# Mutating a nanobody against a bacterial methyl-accepting chemotaxis protein

The target was a bacterial methyl-accepting chemotaxis protein, possibly just one domain of it, and the binder was a 119-residue nanobody.

Target sequence: MSQTSVGLTADQVVSALGLPAAAMVNQRVPKKLLLENGAPTAADRKLIQDHIEAVTWVAALKPANVGVPDYQDAQRTYLELAVLSVVLQDLGATDPQSTKVHRIGELLHRAIPYPVLLVLQDGDRLFMSLCHIRWAQKETDKTVLDGEHLFAMLAPDAFRSAFLAALALNQQPRADLFALYQGWMDTVSAWQAAAVSGRFALSESPAQATERRAALHRCRELDAQIASLRSAASKEKQVARQVAVNLEIKALLADRQRIAANV

Starting nanobody: EVQLVESGGGLVQPGGSLRLSCAASGRTLDKLDMGWFRQAPGQEREFVALIIWFIGYADYSDSAKGRFTISRDNAKNTVYLQMNSLKPEDTGVYFCAAIDIYRGGKKYWGQGTQVTVSS

Predicted complex (target, then binder):
């Protein structure tokens, strides 16, 4: 039997980044550090304890090993970027909407005081997660998330080769580490856009990237509203109310189609 | 704020070893990245080694790799640099640095300790 239909693995994504040998670290992150720095509730602690099998600090990208200057402004200092690989366990059927994986990604971005590209794997499901960070205003030893938490499941599709090629470090902006990290975020956004538009294309300007992300956000909101209404329609017993809900779904689908044409 | 005092420097023959210590006071080291820099006469201060606080990952300059080891002992509030296979090119004043990533990467420096490698 052919192996060509096998899904992406974390190793394939990490390899596609084209990281220099000097940046490789490959050191295990103890769960204790994650629990101490990133588990605000009992439910969060349980997610980390029960569903993270291993976290590996794969690489540390620094000016000296990638030739890209550090970045500093009033809100943050990016002295290095980190690439982490996460092996998850026991989630599949109990997390079909990937809500728990999304929360785990968020917790890791909060716990680790560096900008991180996360590659998370749960069986055949593969995810990428990125989020900018800034210093907390009132807490002297904490960072917080700044802006969008970019989270994507990497399902098999026709754009895989183009996406992996676009992830390469040498394809990213090199003005500074913030621009480089944003370039990775924009590449993942283009992957998400491809699922909506049917084509994989990198944004040609920061303005276009911003408009694309706004359109993707609106599509995501509409998809959530449509899913909620479909659930309500399946439980509705009155025919007239069921028809009204289905008409609302059709209107939202039309809006989604219009917005998706601009993705 | 944090005060750093280096010790352990001295005169050593090529191929010898030294262990530098950096004792911190005023603040614990447990959330600071710690490093060693060195400066030869007439030269700019250059990076030698860094250990980040979060995971304990250590990074080294090309000249230090394989010969030097940075470590930390949070209970003693002290950072070490084990220097083996010393060369005349390693001669200089060695400075301990603390880096506060939560304060814009603000650096705090020690006064330095002299290392001289000569026959």
């Amino acid at each position: 039997m052919s192996q060509t239909s096998v899904g992406l693995t974390a190793d394939q994504v990490v390899s596609a980044l084209g990281l220099p040998a000097a940046a490789m670290v490959n050191q295990r992150v103890p769960k204790k550090l994650l629990l101490e720095n990133g588990a605000p509730t009992a439910a969060d602690r349980k997610l980390i304890q029960d569903h993270i099998e291993a976290v590996t600090w794969v690489a540390a990208l620094k000016p000296a090993n990638v030739g890209v200057p550090d970045y500093q402004d009033a809100q943050r200092t990016y002295l290095e970027l980190a690439v982490l690989s996460v092996v998850l366990q026991d989630l599949g059927a109990t997390d079909p909407q990937s809500t728990k994986v999304h929360r785990i990604g968020e917790l890791l971005h909060r716990a680790i005081p560096y900008p991180v590209l996360l590659v998370l794997q749960d069986g055949d499901r593969l995810f990428m997660s990125l989020c900018h960070i800034r210093w907390a205003q009132k807490e002297t030893d904490k960072t917080v998330l700044d802006g969008e938490h970019l989270f994507a499941m990497l399902a098999p599709d026709a754009f895989r080769s183009a996406f992996l090629a676009a992830l390469a470090l040498n394809q990213q902006p090199r003005a500074d580490l913030f621009a480089l990290y944003q370039g990775w975020m924009d590449t993942v956004s283009a992957w998400q856009a491809a699922a909506v538009s049917g084509r994989f294309a990198l944004s040609e300007s920061p303005a276009q990237a911003t408009e694309r992300r706004a359109a993707l956000h609106r599509c995501r909101e509409l998809d959530a509203q449509i899913a909620s209404l479909r659930s309500a329609a399946s439980k509705e017993k009155q025919v007239a109310r069921q028809v009204a809900v289905n008409l609302e779904i059709k209107a939202l689908l039309a809006d989604r189609q219009r917005i998706a044409a601009n993705v | 704020e944090v005060q750093l005092v280096e010790s352990g420097g001295g005169l050593v023959q090529p191929g010898g070893s030294l262990r530098l210590s950096c004792a911190a006071s005023g603040r614990t080291l447990d959330k600071l990245d710690m490093g060693w820099f060195r400066q030869a006469p007439g030269q700019e201060r250059e990076f030698v080694a860094l250990i980040i606080w979060f995971i304990g990952y250590a990074d080294y300059s090309d000249s230090a790799k394989g010969r030097f080891t940075i470590s930390r002992d949070n209970a003693k509030n002290t950072v070490y640099l084990q220097m083996n296979s010393l060369k005349p090119e390693d001669t200089g004043v060695y400075f301990c640095a603390a880096i506060d990533i939560y304060r814009g990467g603000k650096k705090y420096w020690g006064q330095g300790t002299q290392v001289t490698v000569s026959s």

All structures and binding effects here came from computation rather than measurement. Numbering runs sequentially along each chain, not by an antibody scheme.

In the starting model, the nanobody's CDR2 loop laid Phe54 and Ile55 on a largely hydrophobic target patch that included Val29, Leu33, Trp57 and Pro113. From CDR3, Ile101 touched target Pro113, and Tyr102 lay against Pro113 and Asp141 to Thr143. Binder Lys31 and Asp59 formed salt bridges with target Asp141 and Lys62, respectively. This design was the first lead.

## Lys31Tyr + Tyr102Asn

With Lys31Tyr + Tyr102Asn, the nanobody was predicted to grip the target far worse. Binder Lys31, in CDR1, lost the charge that had paired with target Asp141, and position 102 lost the ring lying against target Pro113. No reliable pose emerged, and the current lead stood.

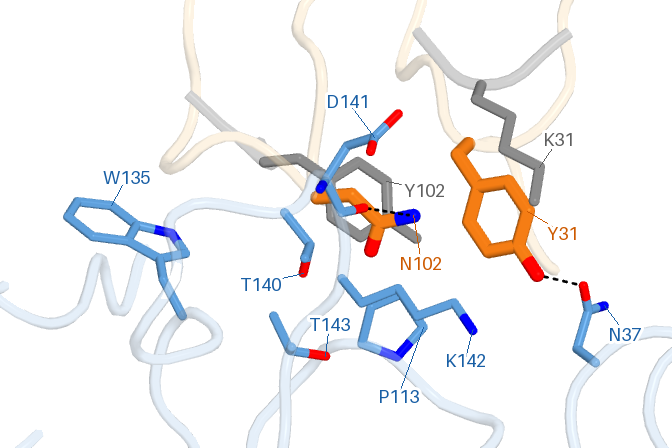
Lys31Tyr + Tyr102Asn near target Pro113 and Asp141, with old side chains gray, new ones orange and target residues blue. These views use one predicted model apiece and draw its polar contacts as dashes; a bond that most other predictions lack is treated as absent in the text.

## Met34Ala + Tyr102Phe

Met34Ala + Tyr102Phe gave a stronger predicted binder and became the current lead. Phenylalanine kept the tyrosine's target contacts, suggesting that the hydroxyl was dispensable. Position 34 made no steady contact before or after. Binder Ile101 gained target Leu79, but Lys31 lost its salt bridge and Asp33 its hydrogen bond to target Tyr114. These contacts did not clearly explain the gain.

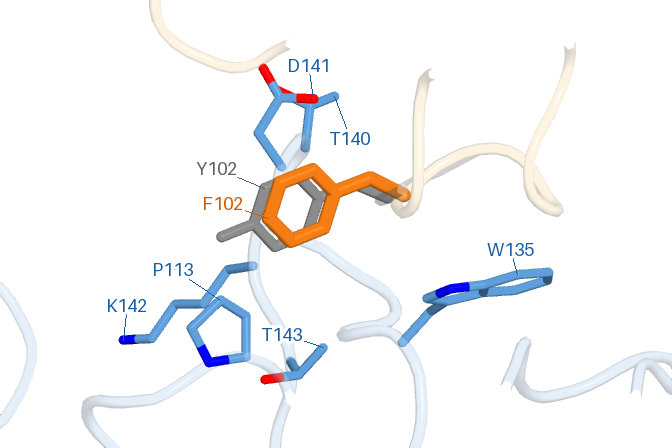
Tyr102Phe beside target Pro113, Asp141 and Lys142.

## Ile101Val + Phe102Lys

Ile101Val + Phe102Lys was computed to be highly unfavorable, leaving no dependable pose. Valine shortened a side chain that had reached target Leu79, Pro113 and Tyr114. Lysine replaced a flat ring with a flexible cation, possibly unwelcome beside target Lys142.

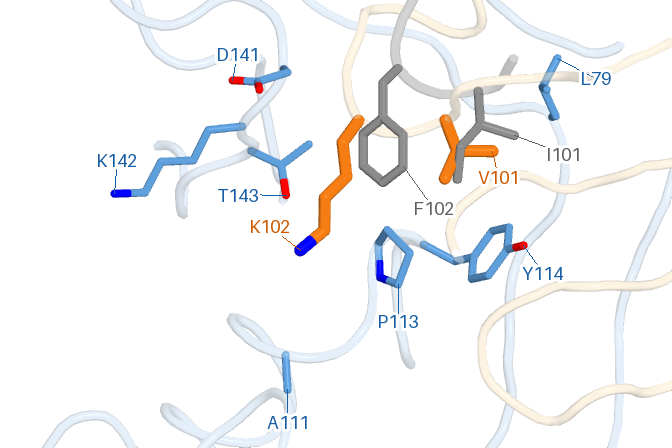
Ile101Val + Phe102Lys near target Leu79, Pro113 and Lys142.

## Phe102Leu + Arg103Leu

The Phe102Leu + Arg103Leu variant appeared much weaker in the model and could not be placed with confidence. Leucine kept position 102 hydrophobic but lacked an aromatic face. At 103, it could not replace the salt bridge that arginine made with target Asp141 in the current lead.

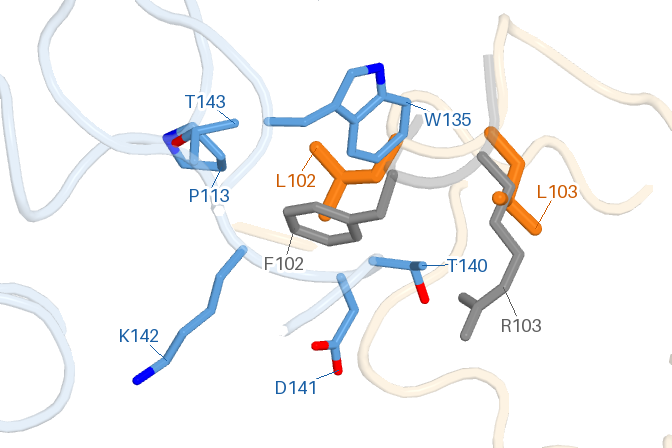
Phe102Leu + Arg103Leu near target Pro113 and Asp141.

## Leu32Phe + Ile101Thr

With Leu32Phe + Ile101Thr, the predicted grip was far worse and the pose uncertain. Binder Leu32 had no steady target contact, so a bulkier ring might have disturbed CDR1 itself. Threonine offered less hydrophobic surface to target Leu79, Pro113 and Tyr114. The two effects could not be separated.

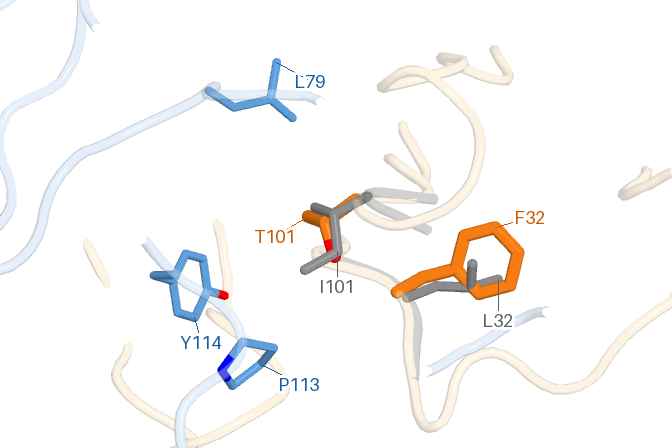
Leu32Phe + Ile101Thr, with target Leu79, Pro113 and Tyr114.

## Lys31Met + Phe54Tyr

Lys31Met + Phe54Tyr produced a much weaker predicted binder with no trustworthy pose. Binder Phe54 had nestled among target Leu33, Trp57 and Ala111 to Tyr114, where a hydroxyl might be costly to bury. Methionine also removed a positive charge beside target Asp141.

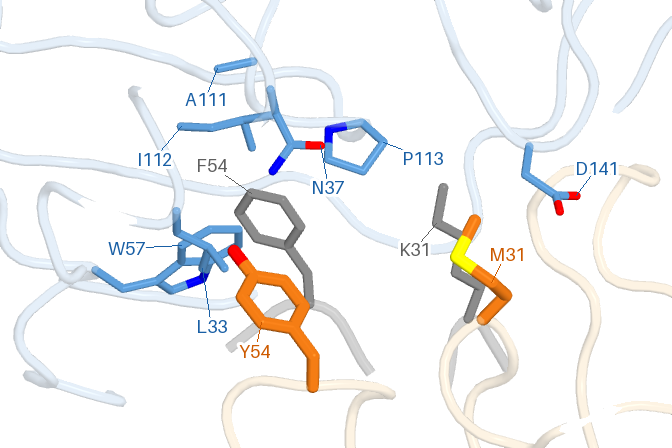
Lys31Met + Phe54Tyr laid onto the earlier design's pose, near target Leu33, Trp57 and Asp141.

## Ile101Leu + Gly104Glu

Ile101Leu + Gly104Glu was strongly unfavorable in the prediction, and its placement was unresolved. Leucine changed only the branching at 101. Glutamate added bulk and charge where binder Gly104 had grazed target Gln72, Thr77 and Trp135, making it the likelier culprit.

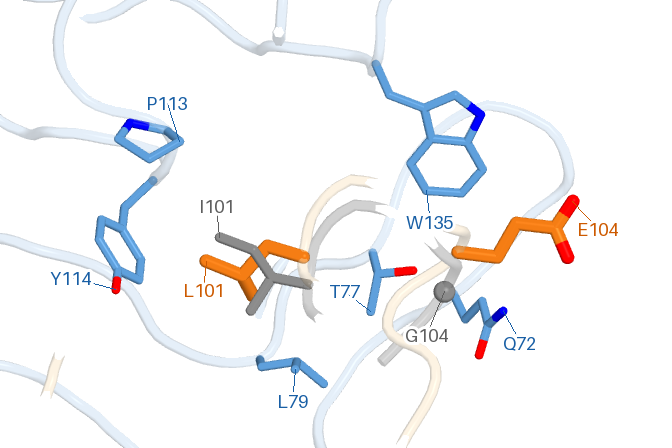
Ile101Leu + Gly104Glu near target Thr77, Leu79 and Trp135.

## Ile55Val + Ile101Val

The model made Ile55Val + Ile101Val a far poorer binder, without a convincing pose. Each mutation removed one carbon from a packing side chain, at 55 against target Val29 and Trp57, and at 101 against Leu79, Pro113 and Tyr114. Even small trims, taken together, may have loosened the fit.

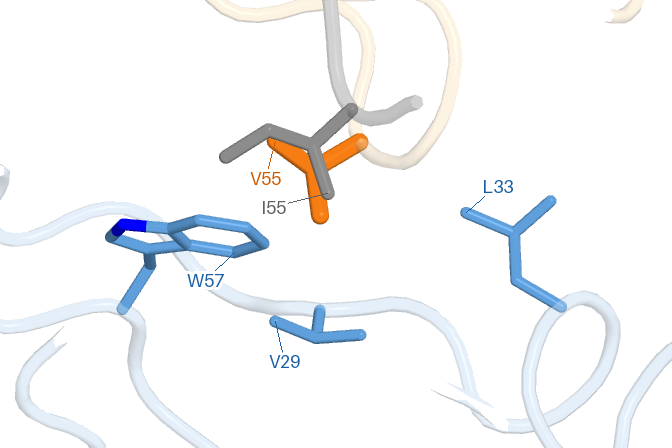
Ile55Val beside target Val29, Leu33 and Trp57.

## Leu50Phe + Phe102Asn

With Leu50Phe + Phe102Asn, the nanobody was expected to hold the target far less well. Binder Leu50, in CDR2, had only brushed target Lys62, while asparagine again removed the ring against target Pro113. No credible pose remained to show which mattered.

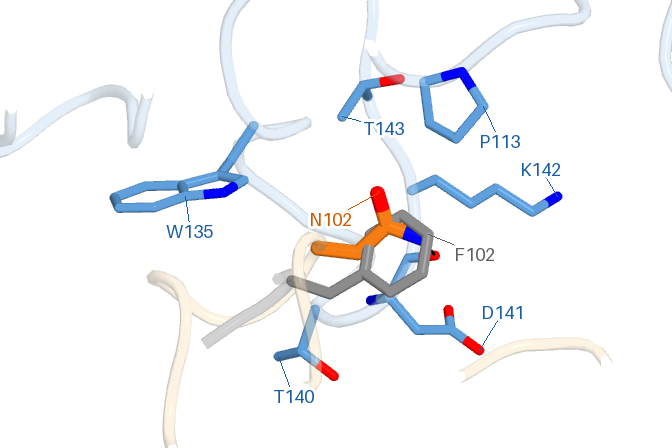
Phe102Asn near target Pro113, Asp141 and Lys142.

## Asp33Ile + Arg103Met

Asp33Ile + Arg103Met was a much weaker binder by prediction, with no settled pose. Binder Asp33 had made only glancing contact with target Tyr114. Methionine retained some of arginine's length but could not form its salt bridge to target Asp141.

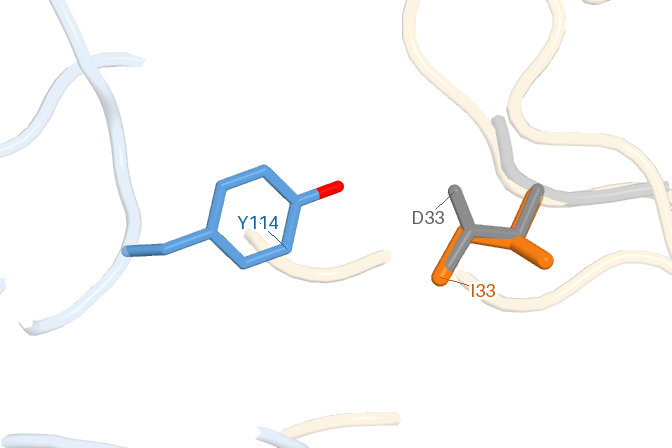
Asp33Ile laid onto the earlier design's pose, beside target Tyr114.

## Phe102Leu + Gly105Ser

Phe102Leu + Gly105Ser was modelled as very unfavorable, and its binding mode was unclear. Binder Gly105 had skimmed target Thr77 and Leu79, and serine may have restricted the loop. This time Arg103 was intact, strengthening the suspicion that leucine was a poor substitute for the ring at 102.

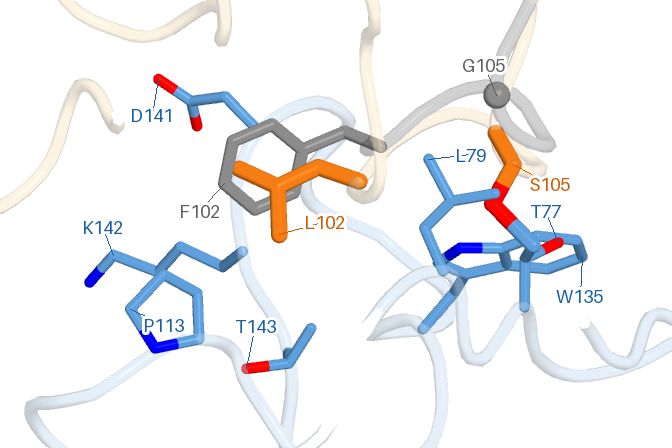
Phe102Leu + Gly105Ser near target Thr77, Leu79 and Pro113.

## Ile52Asn + Ile101Thr

Ile52Asn + Ile101Thr emerged as a far stronger predicted binder and became the current lead. Binder Ile52 had packed against target Tyr114, whereas asparagine hydrogen-bonded to it, as did the neighboring Trp53. Binder Tyr57 also gained target Ala60, while Thr101 retained only Leu79.

Ile101Thr had fared badly alongside Leu32Phe, so its partner evidently mattered. The hydrogen bonds, which suit a tyrosine's polar hydroxyl, were a plausible source of the gain, although Asn52 was not tested alone.

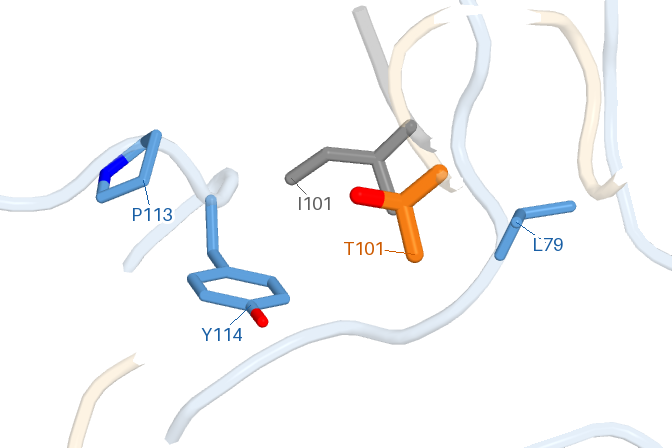
Ile101Thr beside target Leu79, Pro113 and Tyr114.

## Thr101Asp + Gly104Met

With Thr101Asp + Gly104Met, the computed grip was worse, so the current lead stayed. Aspartate kept target Leu79 and added a hydrogen bond to Tyr114, while methionine reached target Gln72 and Trp135. However, binder Phe102 left target Pro113, and Arg103 lost its bridge to Asp141. The new contacts seemingly cost more valuable ones.

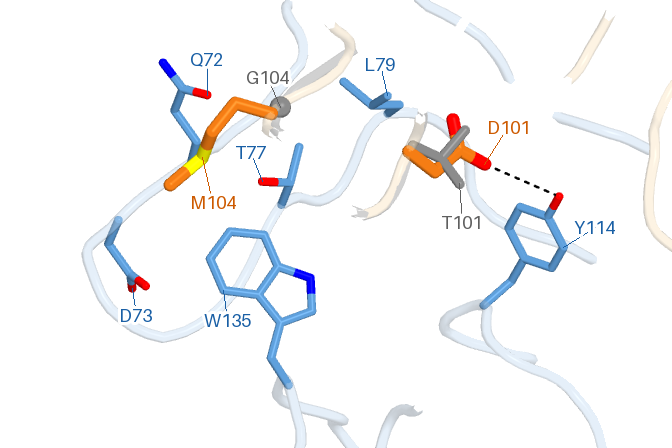
Thr101Asp + Gly104Met near target Gln72, Leu79, Tyr114 and Trp135.

## Thr101Lys + Phe102Glu

Thr101Lys + Phe102Glu yielded a far weaker predicted binder. Lysine still touched target Leu79, but glutamate gave up the ring's contacts with Pro113, Trp135 and Lys142, keeping only the like-charged Asp141. The disruption extended to CDR2, where Trp53 lost its hydrogen bond and Phe54 lost target Leu33 and Tyr114.

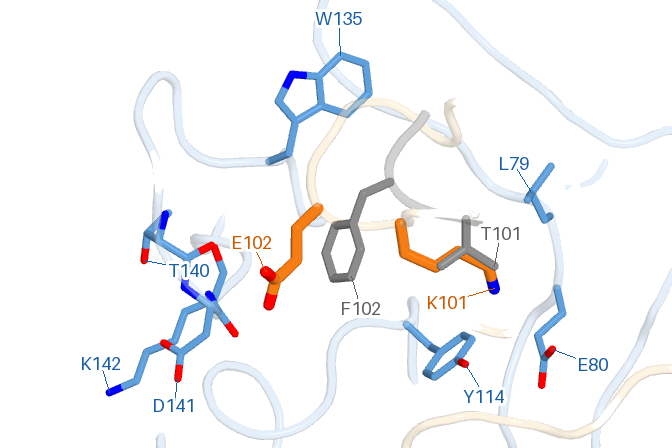
Thr101Lys + Phe102Glu near target Leu79, Trp135 and Asp141.

## Asn52Asp + Phe102Gly

Asn52Asp + Phe102Gly was predicted to be sharply unfavorable. Aspartate preserved the hydrogen bond to target Tyr114 but placed negative charge near Glu80. Glycine, lacking a side chain, merely grazed target Trp135 and Asp141, and the Arg103 salt bridge disappeared. Repulsion and lost packing could both have contributed.

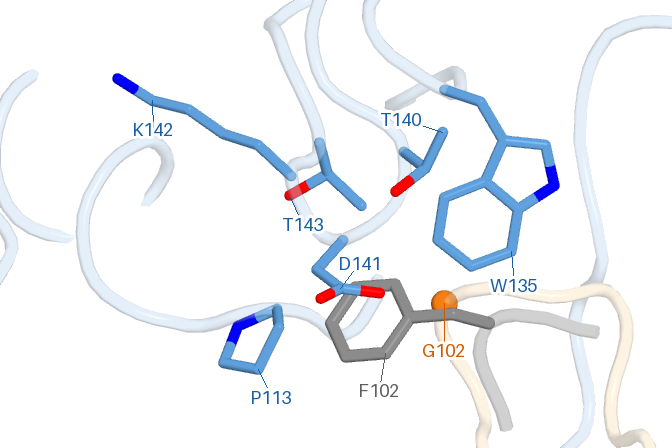
Phe102Gly near target Pro113, Trp135 and Asp141.

## Asp59Glu + Thr101Leu

Asp59Glu + Thr101Leu gave a stronger binder in the model and became the current lead. The longer glutamate kept the salt bridge to target Lys62 and also packed against it, while binder Tyr57 lost that contact. Leucine kept target Leu79 and added Tyr114. Either might have helped, and leucine's acceptance here suggested that Gly104Glu had caused the earlier setback.

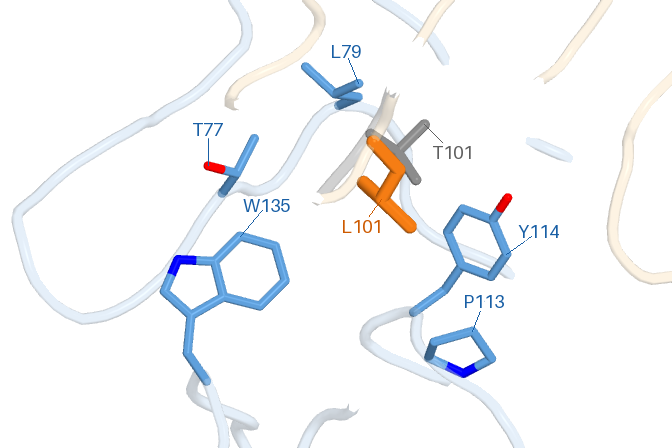
Thr101Leu beside target Leu79 and Tyr114.

## The resulting design

This lead was the best overall, predicted to bind far better than the start and with a confidently modelled interface. Relative to the start, it carried Met34Ala + Ile52Asn + Asp59Glu + Ile101Leu + Tyr102Phe.

Final nanobody: EVQLVESGGGLVQPGGSLRLSCAASGRTLDKLDAGWFRQAPGQEREFVALINWFIGYAEYSDSAKGRFTISRDNAKNTVYLQMNSLKPEDTGVYFCAAIDLFRGGKKYWGQGTQVTVSS

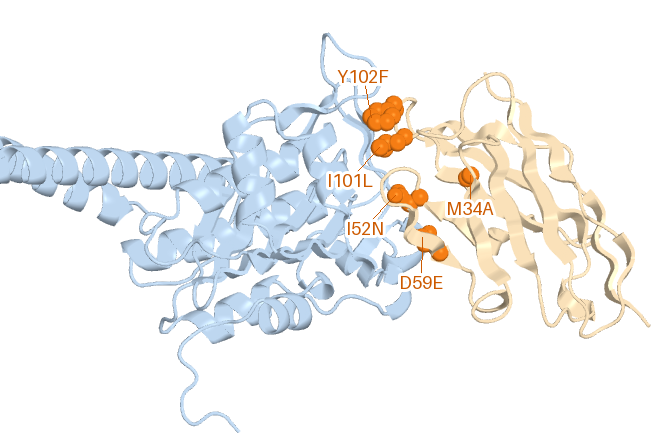
The whole final complex, with the target pale blue, the binder pale orange and side chains that differ from the start as orange spheres.

## What the target wants

Because mutations came in pairs, single-position preferences are inferences. The predictions favored two hydrophobic anchors on the binder: Phe54 and Ile55 on the target patch around Trp57, and an aromatic ring at 102 against target Pro113, Trp135, Asp141 and Lys142. Around target Tyr114, they favored neutral hydrogen-bonding side chains at binder positions 52 and 53, with leucine at 101 also reaching Leu79. Complementary charges completed the interface, pairing binder Glu59 with target Lys62 and Arg103 with Asp141.

Above all, the predictions argued against losing the ring at 102. They also discouraged uncharged replacements at 31 and 103, a hydroxyl at 54, trimming 55, charge at 52 or 101, and enlarging the glycines at 104 and 105.